Biochemist: How does a small protein cover a greasy patch while satisfying the charges around its rim? That is the problem on V-type ATP synthase subunit E from Kallipyga.

The target sequence is MSNLKNIVNSIIEDANQEANRIIEDARTKAQAEKQECMDRLTRENQAFDARKPVLEAQIRDRVQTGAEREARNLVLTAKQEAVDRAFNLAKEELTKMGGVQYKKVLDRFLKKVTKSPDLVVEIPKNRNYESSEFTVIKVDDLRSGFRINRGGIRENFDFDQVVDGLRSSLDTEVVQLIAER

The starting minibinder is MIEELEDELDALLVRLIANLVILRLMADDDDDDGDDEELREIVEENFDRFSELWEELQERQRRER

Folding the sequences together gives this model.
Amino acid sequence: MSNLKNIVNSIIEDANQEANRIIEDARTKAQAEKQECMDRLTRENQAFDARKPVLEAQIRDRVQTGAEREARNLVLTAKQEAVDRAFNLAKEELTKMGGVQYKKVLDRFLKKVTKSPDLVVEIPKNRNYESSEFTVIKVDDLRSGFRINRGGIRENFDFDQVVDGLRSSLDTEVVQLIAER
Amino acid sequence: MIEELEDELDALLVRLIANLVILRLMADDDDDDGDDEELREIVEENFDRFSELWEELQERQRRER
Repeated sequence: MSNLKNIVNSIIEDANQEANRIIEDARTKAQAEKQECMDRLTRENQAFDARKPVLEAQIRDRVQTGAEREARNLVLTAKQEAVDRAFNLAKEELTKMGGVQYKKVLDRFLKKVTKSPDLVVEIPKNRNYESSEFTVIKVDDLRSGFRINRGGIRENFDFDQVVDGLRSSLDTEVVQLIAER
Repeated sequence: MIEELEDELDALLVRLIANLVILRLMADDDDDDGDDEELREIVEENFDRFSELWEELQERQRRER
């Protein structure tokens, strides 16, 4: 009994130590990247100050500067459409999720749900899910994911909405990588 | 061909997004049963492969004028 608990505690401590190391490495890397960015900006500002008289003459040509800005905006807009397409295609792929995986996701999610007598799980018509703990109904207005209905108050875990939430939280690096195509 | 590389990058991005959604819905800090860990490994492999192909695409675009 105590030997097993010591082995389990050792495994947990090793995992915590590795997690802490990963976090500290990421913090160190982020700090170094931040410092490098600040150093680069300082050097660019100093270089700009040295070239300022020449650049002022160039910047006064507003027509050319305006055309360059419009061209850059057009390129950025076109590449943003490719990012939009990728997220929309991901929504479509999630509608094709296999039944075994759908059941796993819903099982895992429902372990965290506080049970109540008026709780109903709403799923798409093309899905099958049976539970002895929850009332499950199929609905017409859900193409993927699921909803939790508690006496008329719906909590929506529609995969389309989860994808939209991820988009706002995904690193701008992914968006920038697509835009550089 | 650059077009084929772009198609592969799109497919990897779509899979990455879809797998992140699944991971977000399944994730539980108190439940470490290996299914989450396997999916996390797949996501990391997809991200590494995306980064590799992205660098190759940038190199080919530089060489094509």

Structural biologist: Its first helix lies along the patch, followed by an acidic loop and a second helix. All structures and binding effects here are computed, so experiments might disagree.

Biochemist: What happens with D10Y and I17L, both in the first helix?

Structural biologist: They are expected to reduce affinity sharply. Originally, binder D10 forms a salt bridge with target R181, and I17 rests against target A86, F87 and A90. The variant cannot be placed reliably, so its contacts offer no explanation.

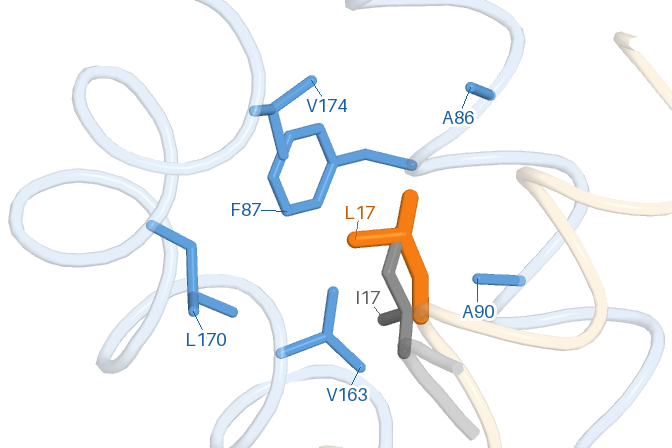
I17L, with the old side chain gray, the new one orange, and target residues including A86, F87 and A90 blue. The close-ups each come from a single predicted structure, whose polar contacts are dashed; a bond that most other predictions lack is treated as absent in the text.

Biochemist: And A18L with D31G?

Structural biologist: Predicted affinity is essentially unchanged, so neither is kept. Leucine extends position 18's contact from target L94 to A90 and E93, while the loop loses a salt bridge to target R108 and binder I22 leaves L94. Gains and losses may cancel.

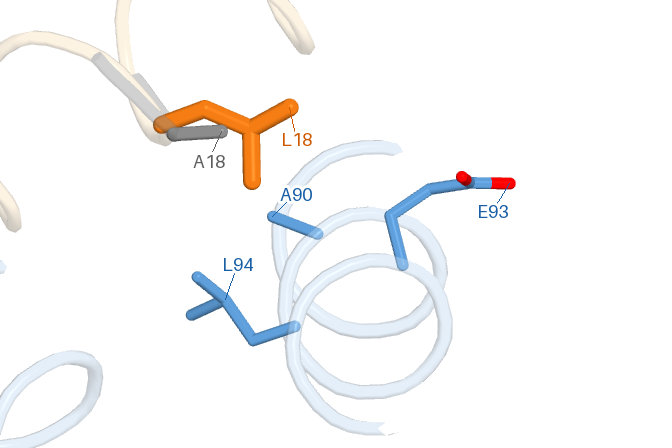
A18L beside target A90, E93 and L94.

Biochemist: What about R24Y and L25M, late in the first helix?

Structural biologist: Expected binding is about the same, and the parent sequence stays. In a shifted pose, tyrosine trades target L166 and a hydrogen bond to S169 for I59 and V162. Methionine keeps target V105 and F159 and adds F109, F146, F157 and V162. A broader footprint need not mean a better design.

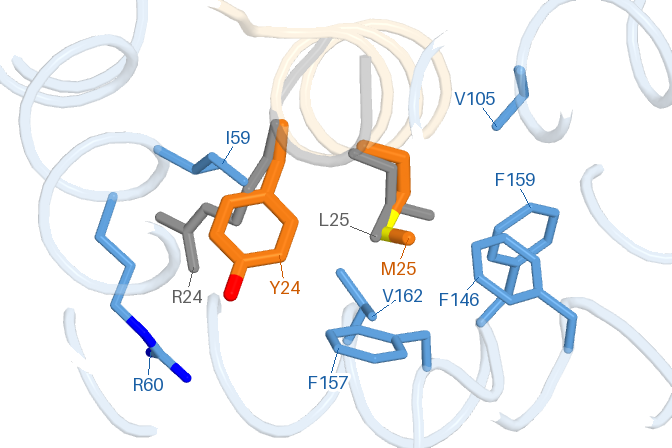
L25M and R24Y near target I59, F159 and V162, with the old binder overlaid on the new pose.

Biochemist: How does the round with L9Q and V21T go?

Structural biologist: It is expected to enhance affinity, giving a new parent sequence. Threonine, branched like valine but more polar, retains target L94, V162 and V163 while leaving L166. Position 9 loses its faint contact with target R181. The binder also shifts, and these contacts don't readily explain the gain.

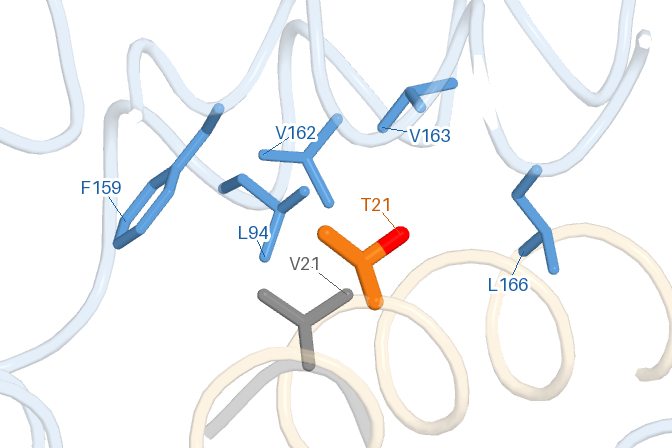
V21T among target L94, V162, V163 and L166.

Biochemist: Then D33S in the loop, with W54S and Q61R in the second helix?

Structural biologist: This is expected to be a much stronger binder, and all three carry forward. S33 replaces a salt bridge to target R108 with a hydrogen bond. W54, lying against target T77 and A78 in the parent sequence, becomes a serine grazing L177, and R61 newly brushes target R181. The pose moves, bringing binder E6, Q9 and D10 onto R181. Shedding the bulky ring may permit this, though no mutation is tested alone.

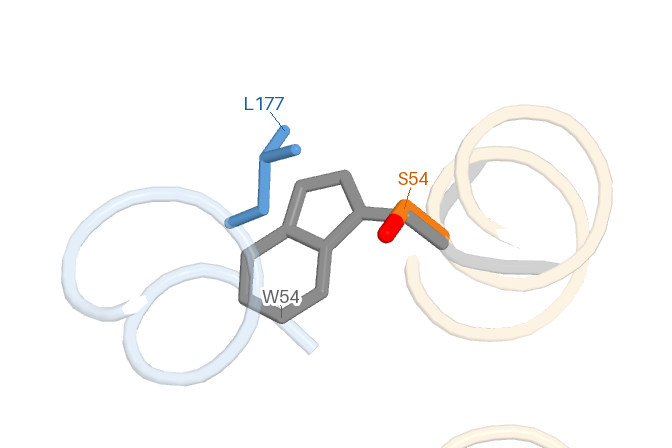
W54S near target L177, with the old binder overlaid on the new pose.

Biochemist: What do Q9E, D35M and D36L do?

Structural biologist: Expected affinity falls steeply. Position 9 loses its hydrogen bond to target R181. Early in the second helix, M35 still touches target K104, but L36 merely leans on target R108 where aspartate pairs with its charge. Nonpolar side chains probably suit this basic rim poorly.

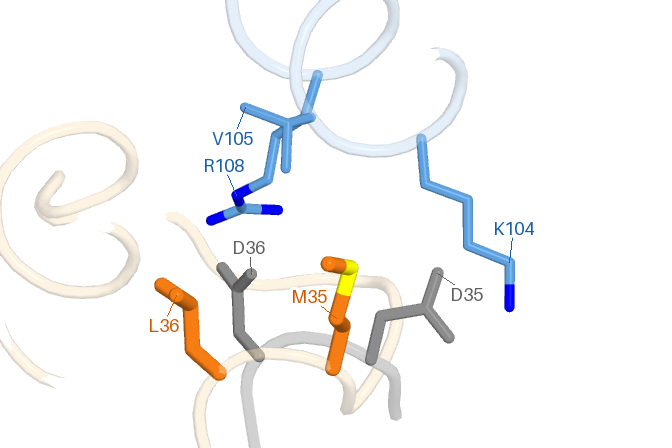
D35M and D36L beside target K104, V105 and R108.

Biochemist: And D10G with R60A?

Structural biologist: That is expected to be a weaker binder. Glycine removes the salt bridge to target R181, and binder E6 and Q9 also let go of it as the pose shifts. Position 60 has no lasting contact either way, so I suspect D10G, which could also loosen the helix.

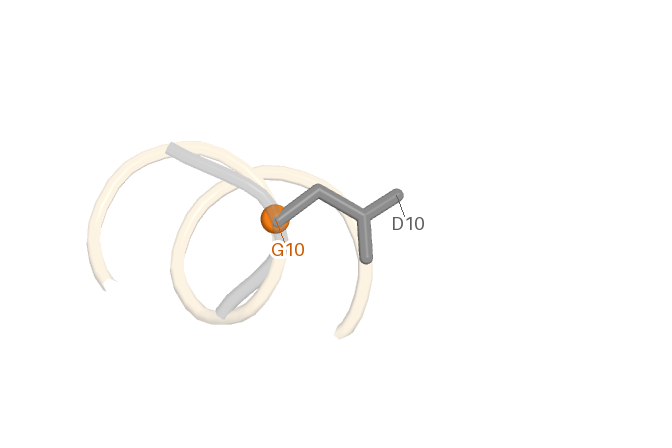
D10G, with the old binder overlaid on the new pose.

Biochemist: How about Q9L, D10Q and D36E?

Structural biologist: A large loss of affinity is predicted. Leucine's side chain cannot hydrogen-bond to target R181, and neutral Q10 gives up the salt bridge there, only skimming target A82, R85, A86 and L89. In the altered pose E36 also misses target R108, so both polar anchors suffer.

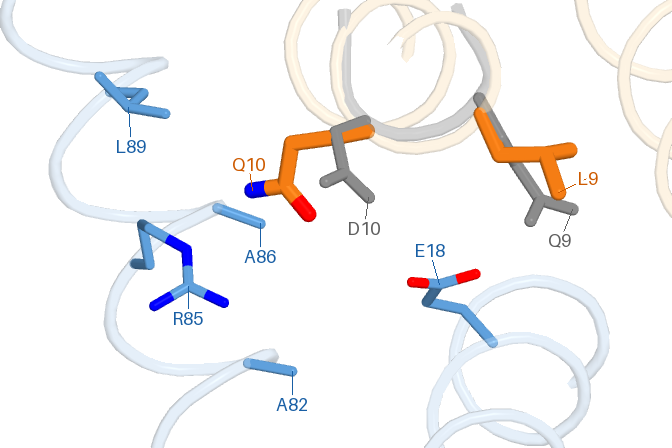
D10Q and Q9L near target A82, R85, A86 and L89, with the old binder overlaid on the new pose.

Biochemist: Suppose D10Q and D36E come with A27S instead?

Structural biologist: They are expected to reduce affinity. Position 27 keeps its backbone hydrogen bond to target K112, and E36 preserves the bridge to target R108. Q10, however, turns from target R181 to the backbone of A82, and binder E6, Q9 and L57 lose R181 too. The charge at position 10 seems to organize that cluster.

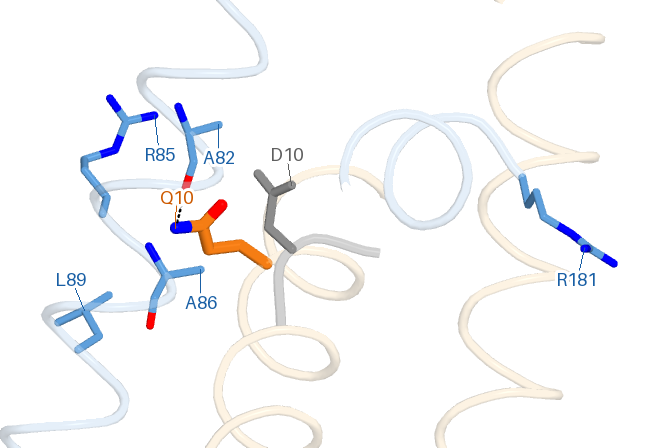
D10Q with target A82, R85 and R181.

Biochemist: What about D36E with the reversal S54W?

Structural biologist: The result is expected to be a far weaker binder. E36 still pairs with target R108. Tryptophan presses on target L177 and E180, where serine only grazes L177, but binder I17 loses target V163 and L57 loses target R181. Bulk here may disturb packing elsewhere, although D36E could contribute.

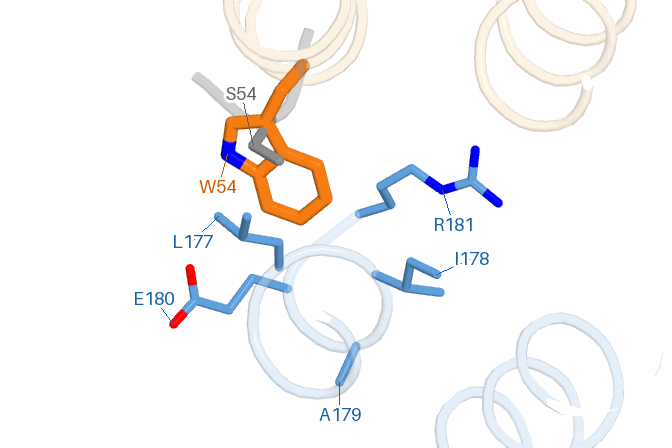
S54W beside target L177, E180 and R181.

Biochemist: And E6D, Q9R and L25A?

Structural biologist: Together they are expected to reduce affinity greatly. L25 nestles among target V105, F109, F146, F157 and F159, a pocket alanine hardly reaches. Binder positions 6, 9 and 10 all lose target R181, plausibly because aspartate is too short and arginine repels it.

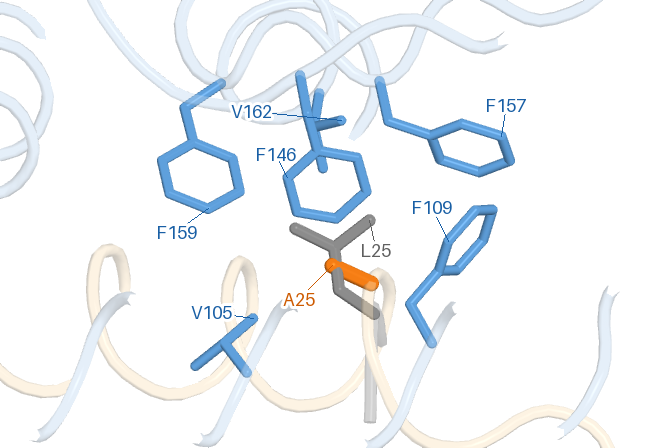
L25A facing target V105, F109, F146, F157 and F159.

Biochemist: What comes of V14T and S51K, one in each helix?

Structural biologist: This pair is expected to enhance affinity and joins the parent sequence. Threonine keeps target L89 and A90 but leaves A86, while binder L13 gains target V83. Unlike serine, K51 just reaches target E173 and L177. Attraction to that glutamate might help, but either mutation could be responsible.

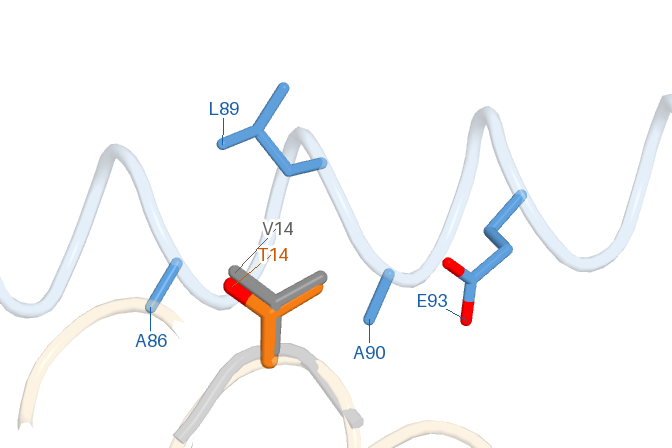
V14T beside target A86, L89, A90 and E93.

Biochemist: How do R24Q and Q58R fare?

Structural biologist: They make little difference to predicted affinity and are set aside. Position 24 stays loosely against target K112, V162 and L166, while 58 loses a marginal contact with target E180. Both look peripheral.

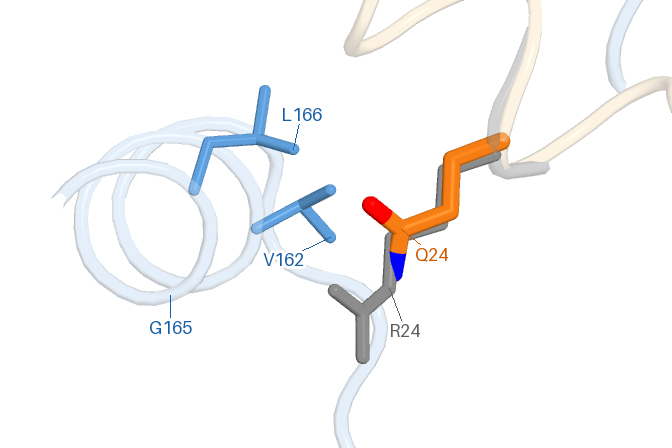
R24Q near target V162, G165 and L166.

Biochemist: What about T21M, L25W and M26K?

Structural biologist: Much weaker binding is expected, and no trustworthy pose emerges. In the parent sequence, T21 and L25 face the hydrophobic patch, and M26 lies against target K104, V105 and R108. Crowding and charge repulsion are plausible, but remain guesses.

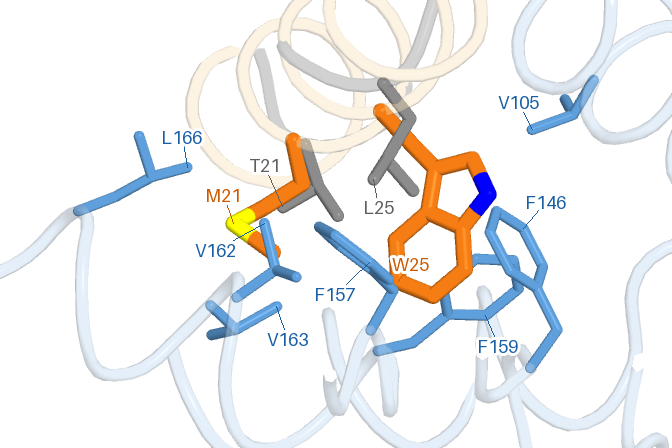
L25W and T21M near target F146, F159 and V162, with the variant overlaid on the earlier pose.

Biochemist: And M26Y with F50Y?

Structural biologist: Predicted affinity drops heavily. Y26 retains target R108 but loses K104 and V105. In the second helix, Y50 exchanges packing against target V174, L177 and I178 for a hydrogen bond to L177's backbone, probably a poor trade on a nonpolar surface. Binder E6 and Q9 also lose target R181.

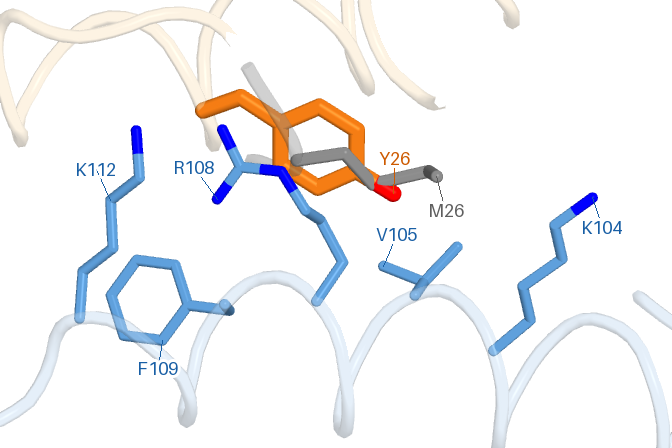
M26Y beside target K104, V105 and R108.

Biochemist: Which design is best overall?

Structural biologist: The one carrying L9Q, V14T, V21T, D33S, S51K, W54S and Q61R. It is expected to be a much stronger binder than the start, and its interface is modelled confidently.

Its sequence is MIEELEDEQDALLTRLIANLTILRLMADDDDDSGDDEELREIVEENFDRFKELSEELQERRRRER

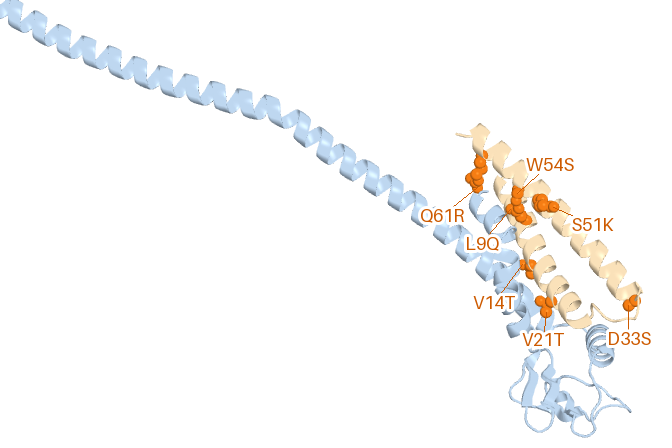
The final complex, with the target pale blue, the binder pale orange and side chains that differ from the start as orange spheres.

Biochemist: So what does this target want from a binder?

Structural biologist: The predictions favor a nonpolar face built from binder L13, I17, L25, M26 and F50, with L25 in the phenylalanine-rich pocket and compact threonines accommodated at 14 and 21. They favor polar anchors on either side: E6, Q9 and especially acidic D10 around target R181, and aspartates with S33 near target R108. Position 54 appears best kept small.

They disfavor neutralizing D10, making 35 and 36 greasy, greatly shrinking or enlarging L25, and placing tyrosines at 26 and 50. Because every round combines mutations, each preference is an inference.